Q: What are the two proteins, and how does the starting design sit?

A: The target is an HPt (histidine-containing phosphotransfer) domain-containing protein from Salinibacter ruber, possibly just one domain of it, and the binder is an 87-residue minibinder. All structures and binding outcomes here are computed predictions, not experimental measurements.

Q: I have the target as: MSSSGTESPDSRGRLPSSGHLSSSLKRIKDAPVVHTDALRQQASDLGTDALDAPIVRQLVSSFLESSREAVPAVIEAVENNEWDDAAKAAHRIKGGAGHVGAEALAEAGRAIEHGIEEERFDRVRRVAKVLPKTLSNAESKLRETVGSLPK

And the starting design as: MSRRRMTEEEREELARRLREKIEKVGLFEDPEKFEFLKILLKAVYAEEPVEKAVEIAERLNREEGGEYADVVEAARELRREWRRRNR

A model of the two together, with the target as the first chain:
């Protein structure tokens, strides 16, 4: 059984056009960049209802530093087919992003972890490529939400 | 002889020192490390006692075969700093 599908027709009458995304990438793009209810819950646990309180800003700063280490770690592991290392770093991204409501980034971490479990490595590679932008978007939105970050 | 609350400047310096110690231990890996981070932040910003952080760090260190020794030391150093600034 070969090749009627060598190529052209998986998308017969259908074209992978610019902007066309897989379902994993679409879930990431459609997720809120930051879901403030999660961040508000963390602020409440920290004793404040103000998202711009210094304690919340420090939490966000610590999260961003963790993610700036974890995102390159995923990318390097995926490039080297080191799937256990990639899953561990993706798990860190999923957990940390979920704590602060960075839902698109959390979804990206989940998609990588789940894709590795299912041995869907082409999907994992595609999601890893959008991690830097996904993190950048989360950082910009978090800075908008909580204000200046501590030095 | 009154009890002094930390000034904004003193609080920012303590937070900076805490951040440096946190960076060395990596606190977003699992829920217990994240709870430890939140307890440390409350010790600095809400002046809550740090004893819970010390308890958690010591338990994690025992459960993980000594891998959290730097975290225990960081929590104990924060306790010393808190006492110095709130005497």
């Amino acid at each position: 059984m070969s090749s009627s599908g060598t190529e052209s027709p998986d998308s017969r009458g259908r074209l992978p056009s610019s902007g066309h995304l897989s379902s994993s990438l679409k879930r990431i793009k459609d997720a809120p960049v930051v879901h403030t209810d999660a961040l508000r819950q963390q602020a409440s646990d920290l004793g404040t209802d103000a998202l711009d309180a210094p304690i919340v800003r420090q939490l966000v700063s610590s999260f961003l530093e963790s993610s700036r280490e974890a995102v390159p770690a995923v990318i390097e592991a995926v490039e080297n087919n080191e799937w256990d290392d990639a899953a561990k770093a993706a798990h860190r991204i999923k957990g940390g992003a979920g704590h602060v409501g960075a839902e698109a980034l959390a979804e990206a971490g989940r998609a990588i972890e789940h894709g590795i479990e299912e041995e869907r490595f082409d999907r994992v590679r595609r999601v890893a490529k959008v991690l830097p932008k996904t993190l950048s978007n989360a950082e910009s939105k978090l800075r908008e939400t909580v204000g200046s970050l501590p030095k | 002889m009154s009890r002094r609350r930390m000034t904004e400047e003193e609080r920012e310096e303590l937070a900076r020192r805490l951040r440096e110690k946190i960076e060395k231990v990596g606190l977003f890996e699992d829920p217990e490390k994240f709870e430890f981070l939140k307890i440390l932040l409350k010790a600095v910003y809400a002046e809550e006692p740090v004893e819970k952080a010390v308890e958690i760090a010591e338990r994690l260190n025992r459960e993980e075969g000594g891998e959290y020794a730097d975290v225990v030391e960081a929590a104990r150093e924060l306790r010393r700093e808190w006492r110095r600034r709130n005497r």

Which residues meet?

A: The site is mostly helical. From the binder's first helix, R19 hydrogen-bonds to target Q58 and the backbone of K151. In the following loop, F28 rests on target S62, F63, S66 and G96, and E29 on R92. Along the second helix, F34, L37 and L41 gather around target L59, K38 and K42 reach target D45 and L46, and Y45 lies against target P54, I55 and Q58.

Q: The first round changes K to Q at position 38. Is that a predicted gain, loss or neutral for binding?

A: A predicted loss. In the second helix, Q38 keeps the lysine's hydrogen bond to target Q42 and its contact with L46, but cannot form the salt bridge with D45. That suggests the positive charge matters here. The starting design remains the current lead.

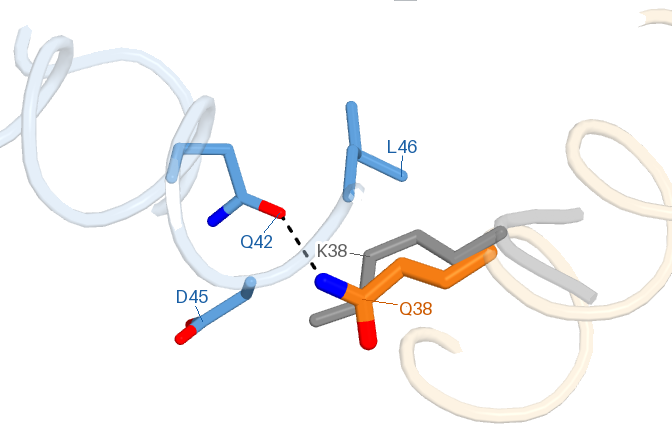
K to Q at position 38 near target Q42, D45 and L46, with the old side chain gray, the new one orange and target residues blue. Each close-up shows one of several predicted models, with close polar atoms joined by dashes; the discussion ignores those that don't recur across predictions.

Q: Would Y to T at position 45 tighten or loosen the modelled grip?

A: Loosen it greatly, leaving no reliable placement on the target. The tyrosine ring spans target P54, I55 and Q58, a surface that short, branched threonine probably cannot cover. Y45 stays.

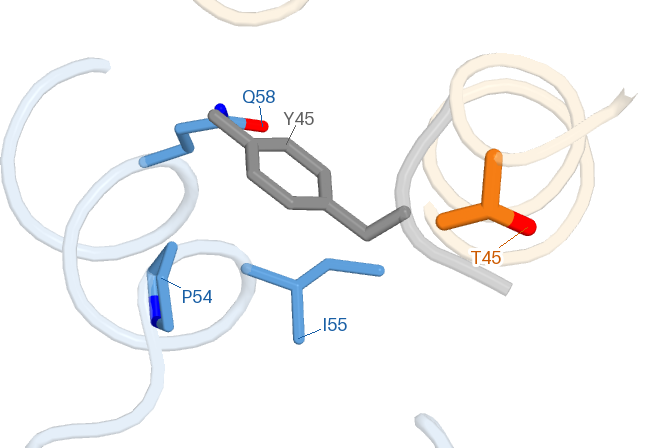
Y to T at position 45, with target P54, I55 and Q58.

Q: Does R to V at position 19 do anything to binding?

A: Yes, it is predicted to weaken it. Arginine's hydrogen bonds to target Q58 and the K151 backbone give way to a simple contact with S62. In this design, that seems too little compensation, and the replacement is dropped.

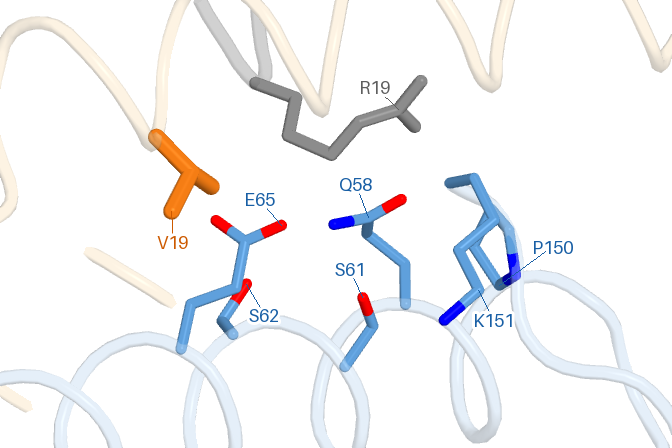
R to V at position 19, with target Q58, S62, E65 and K151.

Q: Next come F to P at position 28, E to S at position 29 and Y to N at position 45. Which way does binding move?

A: Sharply downward in the prediction, and the binder's position becomes uncertain. The replacements remove the loop's ring from target S62, F63, S66 and G96, shorten the side chain against R92, and take the tyrosine off P54, I55 and Q58. Losing two aromatic contacts is a plausible cause, but the effects cannot be separated. None is kept.

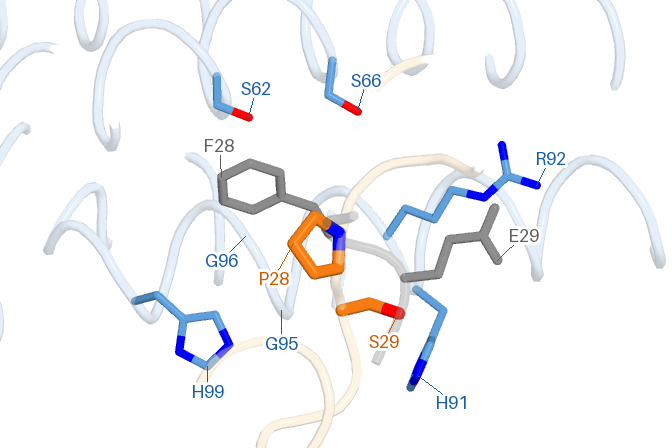
F to P at position 28 and E to S at position 29, with target S62, S66, R92 and G96.

Q: How does a variant with L to I at positions 37 and 41, plus K to I at position 42, compare with the current lead?

A: Its computed affinity falls far short, with no dependable pose. Both leucines touch target L59, L41 also meets I55 and Q58, and K42 hydrogen-bonds to the backbone of target D45. Isoleucine cannot make that side-chain bond, and its branch near the backbone may fit this helix poorly. Any of the three could be responsible, and the starting design stands.

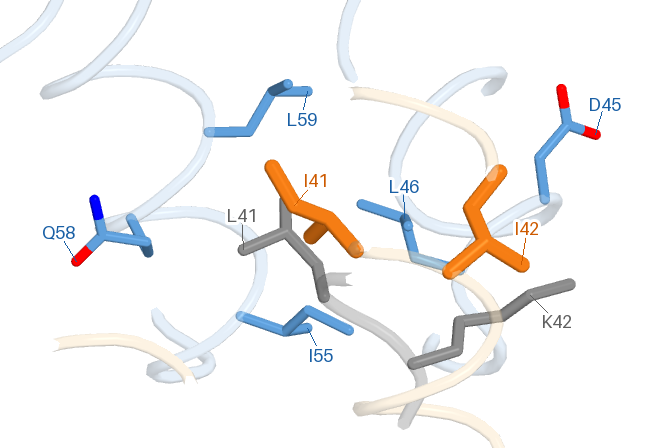
L to I at position 41 and K to I at position 42, laid onto the earlier pose beside target D45, L46, I55 and L59.

Q: Would E to R at position 20, F to W at position 28 and K to L at position 33 be a step backward?

A: No, a predicted step forward, and this becomes the current lead. E20 has no lasting contact, whereas R20 forms salt bridges with target E65 and E69. The larger W28 retains phenylalanine's contacts, adds target R92, and hydrogen-bonds to S66 and, through its backbone, to H99. Position 33 has no consistent partner either way, and L41 loses touch with target Q58. Charge pairing and fuller coverage may both help, though neither is isolated.

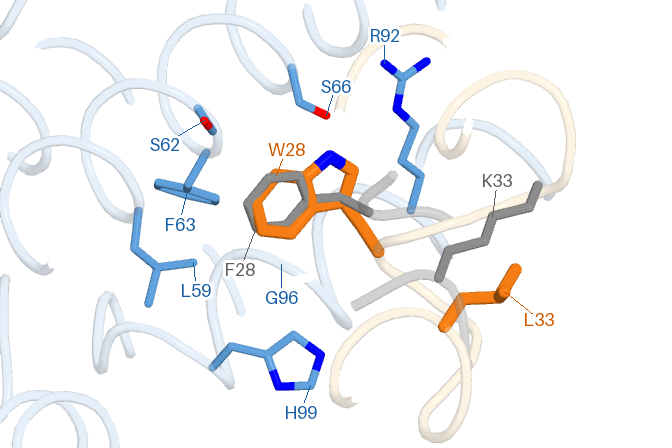
F to W at position 28 and K to L at position 33, with target S62, F63, S66, R92, G96 and H99.

Q: Is K to I at position 42, on its own, a gain, a loss or neutral?

A: A large predicted loss, with no convincing bound arrangement. Lysine lays its chain along target L46 and donates a hydrogen bond to the D45 backbone, while isoleucine has neither that reach nor that donor. This replacement may therefore explain much of the earlier triple-isoleucine result. K42 stays.

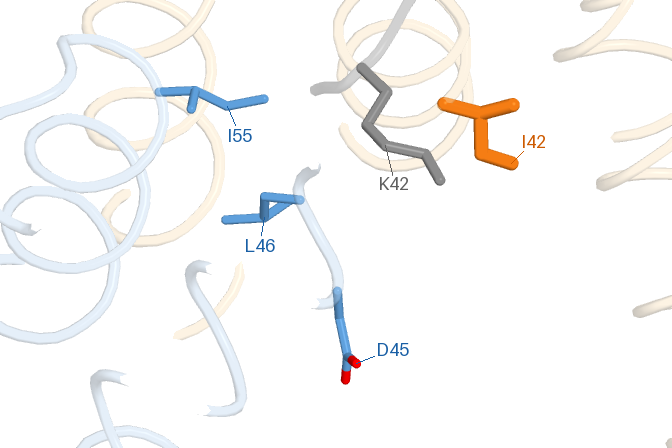
K to I at position 42, laid onto the earlier pose beside target D45, L46 and I55.

Q: On the current lead, would R to V at position 19 tighten or loosen the grip?

A: Tighten it, according to the prediction, so V19 is carried forward. Here R19 hydrogen-bonds to target S62 and pairs with E65, which R20 also engages. Valine keeps only a contact with S62, but R20 now rests against E65 and W28 reaches target L59. Perhaps the second arginine has become redundant and crowds its neighbors. The same replacement can evidently go either way, depending on its surroundings.

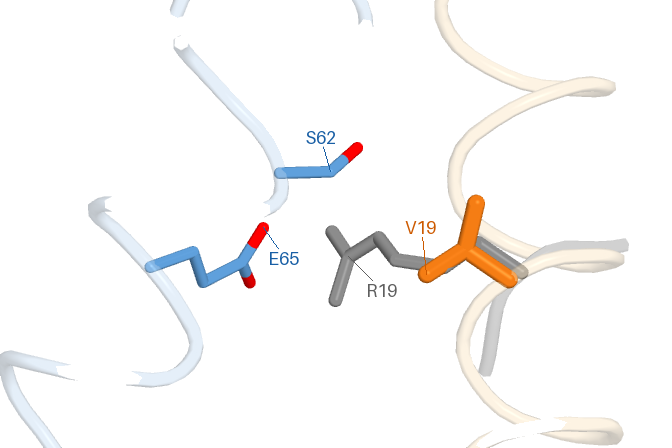
R to V at position 19, with target S62 and E65.

Q: Do A to G at position 15, F to K at position 34 and L to V at position 41 do anything to binding?

A: Yes, they weaken predicted binding severely, and no trustworthy pose emerges. A15 touches target Q58, F34 covers target Q42, L59 and H99, and L41 meets I55 and L59. Glycine can loosen a helix, lysine brings charge to a partly greasy patch, and valine shortens a hydrophobic contact. Each is a possible cause, and all are dropped.

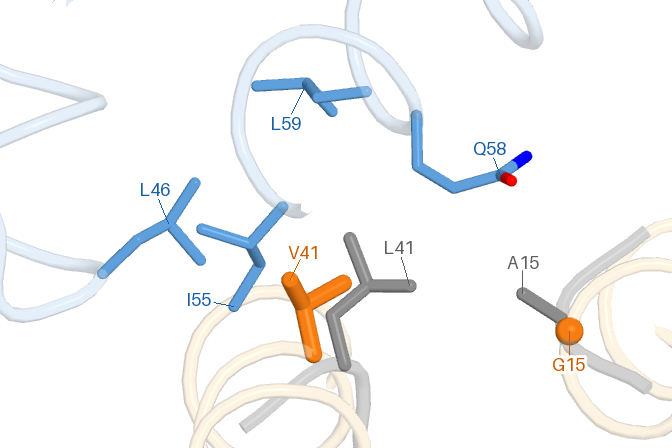
L to V at position 41 and A to G at position 15, laid onto the earlier pose beside target I55, Q58 and L59.

Q: Which direction does binding take with E to Q at position 12, E to D at position 23 and E to G at position 29?

A: No clear predicted change, so the current lead holds. Position 12 leaves target P150 and only grazes Q58. D23 preserves the salt bridge with target R92, still near the like-charged E69. G29 trades side-chain contacts with target H91 and R92 for a backbone hydrogen bond to H91, while W28's backbone bond moves from H99 to G96. These exchanges may be minor or may cancel out.

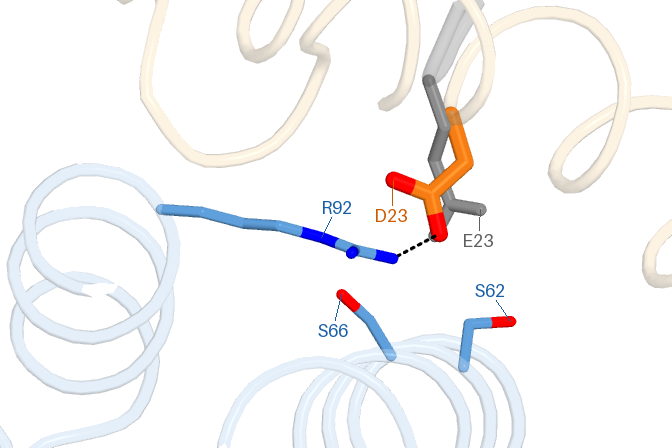
E to D at position 23, with target S62, S66 and R92.

Q: How does P to E at position 31 compare with the current lead?

A: It matches it closely in computed affinity and is not adopted. Proline, early in the second helix, has no regular target contact, and glutamate merely brushes target H99. The position seems too peripheral to matter much.

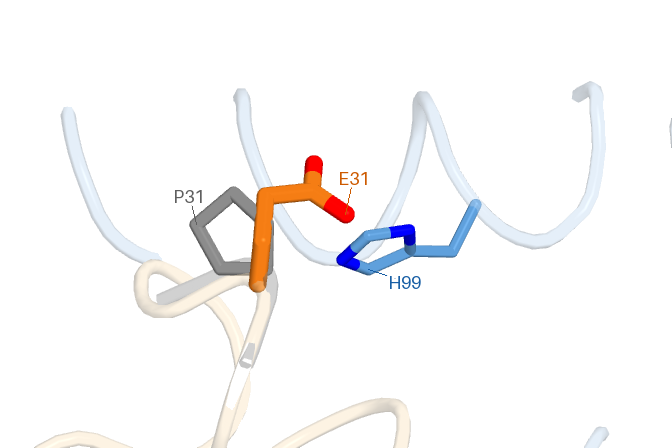
P to E at position 31, with target H99.

Q: Would E to P at position 29 be a step backward?

A: No, the prediction is more like standing still. Proline rests on target H91 and R92 just as glutamate does, suggesting that this loop position does not need a negative charge. E29 remains.

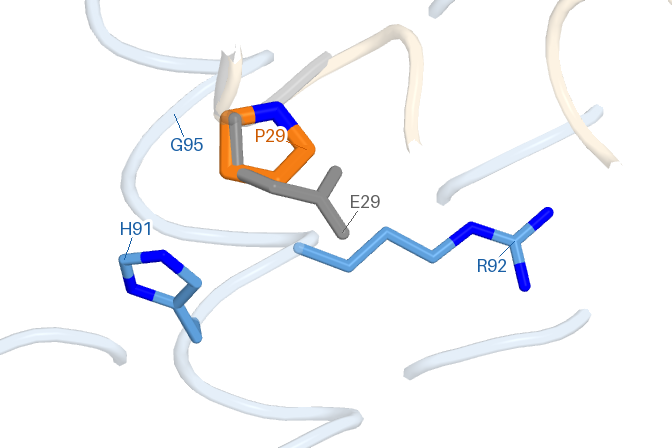
E to P at position 29, with target H91, R92 and G95.

Q: Is K to E at position 42 a gain, a loss or neutral?

A: A large predicted loss. Glutamate still touches target L46, but the hydrogen bond to the D45 backbone disappears, and a negative charge now sits near that acidic residue. Together with the isoleucine result, this points to a need for lysine's positively charged donor. K42 is retained.

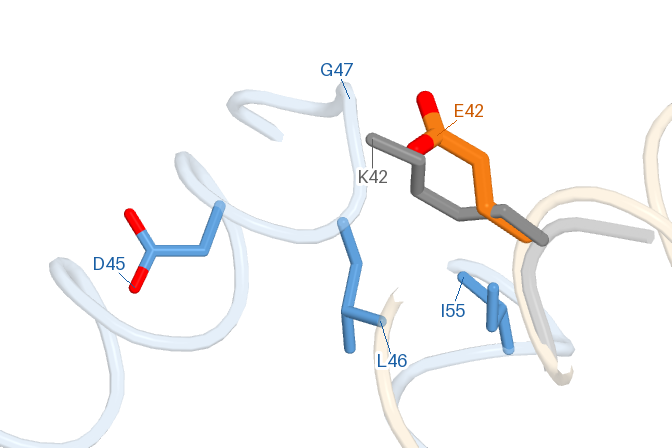
K to E at position 42, with target D45, L46 and G47.

Q: Would E to L at position 12, R to T at position 16 and R to T at position 20 tighten or loosen the grip?

A: Loosen it, by the prediction, so none is kept. L12 still meets target P150, but the threonines give up R16's salt bridge with target E65 and R20's with E65 and E69. T16 only skims Q58, T20 has no stable partner, and K42 also loses its bond to the target backbone. Leaving the acidic patch unpaired is the likeliest cause, though no single replacement can be blamed.

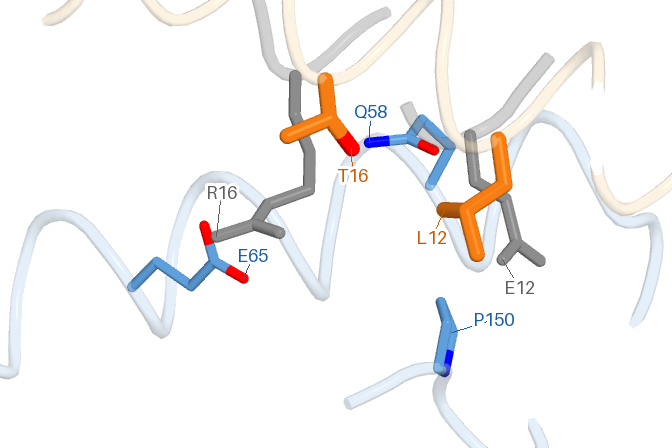
E to L at position 12 and R to T at position 16, with target Q58, E65 and P150.

Q: Does W to L at position 82 do anything to binding?

A: Yes, it strengthens predicted binding, and the variant becomes the current lead. Neither residue, in the binder's fourth helix, makes lasting contact with the target, so the contacts do not explain this. An effect on the binder's own fold is only a possibility.

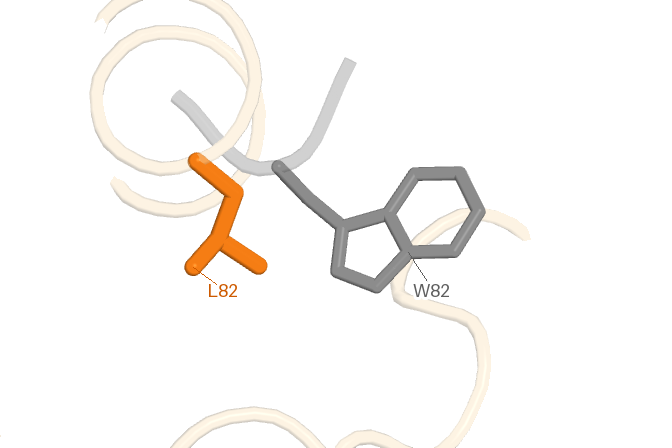
W to L at position 82, with no target residue close enough to be drawn.

Q: Which way does V to K at position 19 move binding?

A: Downward in the prediction, so V19 stays. Lysine keeps the contact with target S62 and adds a salt bridge with E65 and a hydrogen bond to S66, with small contact gains elsewhere. However, R20 loses its bridge to target E69, and W28 comes off L59. As with arginine, a long positive side chain here seems to disturb those two neighbors.

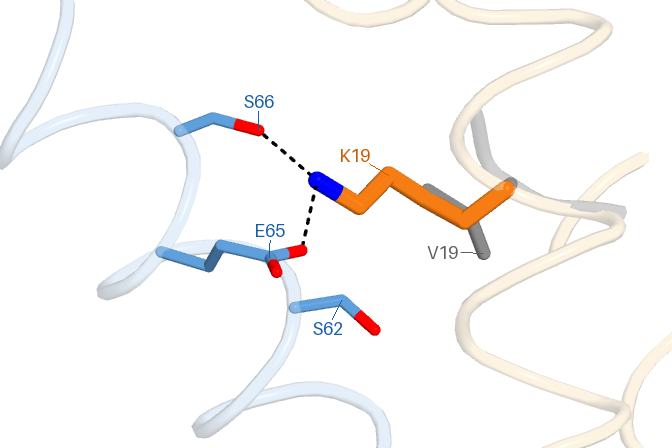
V to K at position 19, with target S62, E65 and S66.

Q: How does a variant with V to R at position 19, R to E at position 20 and W to F at position 28 compare with the current lead?

A: Its predicted affinity falls far short, and its placement is unreliable. Restoring these starting residues puts an acid where R20 pairs with target E65 and E69, shrinks the loop's ring and removes the compact valine at target S62. The decline fits earlier rounds, but cannot be assigned to one replacement. The current lead is unchanged.

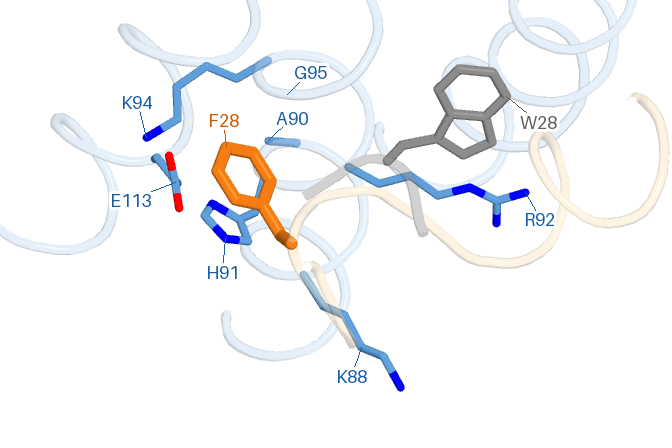
W to F at position 28, laid onto the earlier pose, with target H91, R92 and G95.

Q: Which design is best overall?

A: The current lead, predicted to bind far better than the start, with a confidently modelled interface. It carries R to V at position 19, E to R at position 20, F to W at position 28, K to L at position 33 and W to L at position 82.

Its sequence is: MSRRRMTEEEREELARRLVRKIEKVGLWEDPELFEFLKILLKAVYAEEPVEKAVEIAERLNREEGGEYADVVEAARELRRELRRRNR

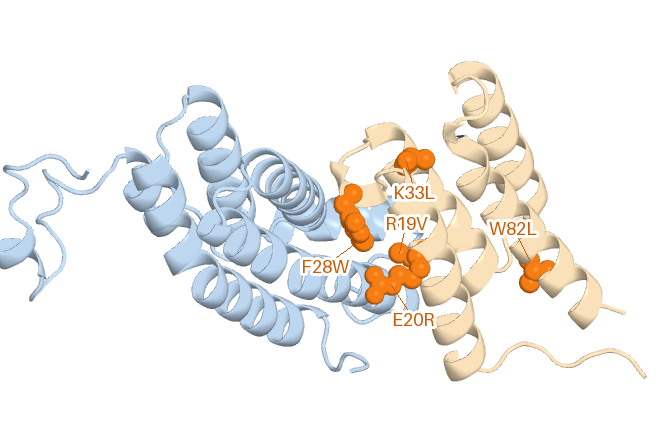
The whole final complex, with the target pale blue, the binder pale orange and side chains that differ from the start as orange spheres.

Q: What does this target want from a binder?

A: The predictions favor an aromatic ring at binder position 45, over target P54, I55 and Q58, and lysines at 38 and 42, facing target D45 and L46. The best design also places F34 and L41 around target L59, W28 across the surface from L59 to H99, and R16 and R20 against the acidic E65 and E69, although those positions change only in combinations. With R20 and W28 present, compact valine is favored at 19. Positions 29 and 31 appear tolerant, and leucine at 82 is favored for unclear reasons.

The predictions argue against shrinking Y45, removing the positive charge at 38 or 42, stripping the arginines from the acidic patch, or adding a long positive side chain at 19 beside R20.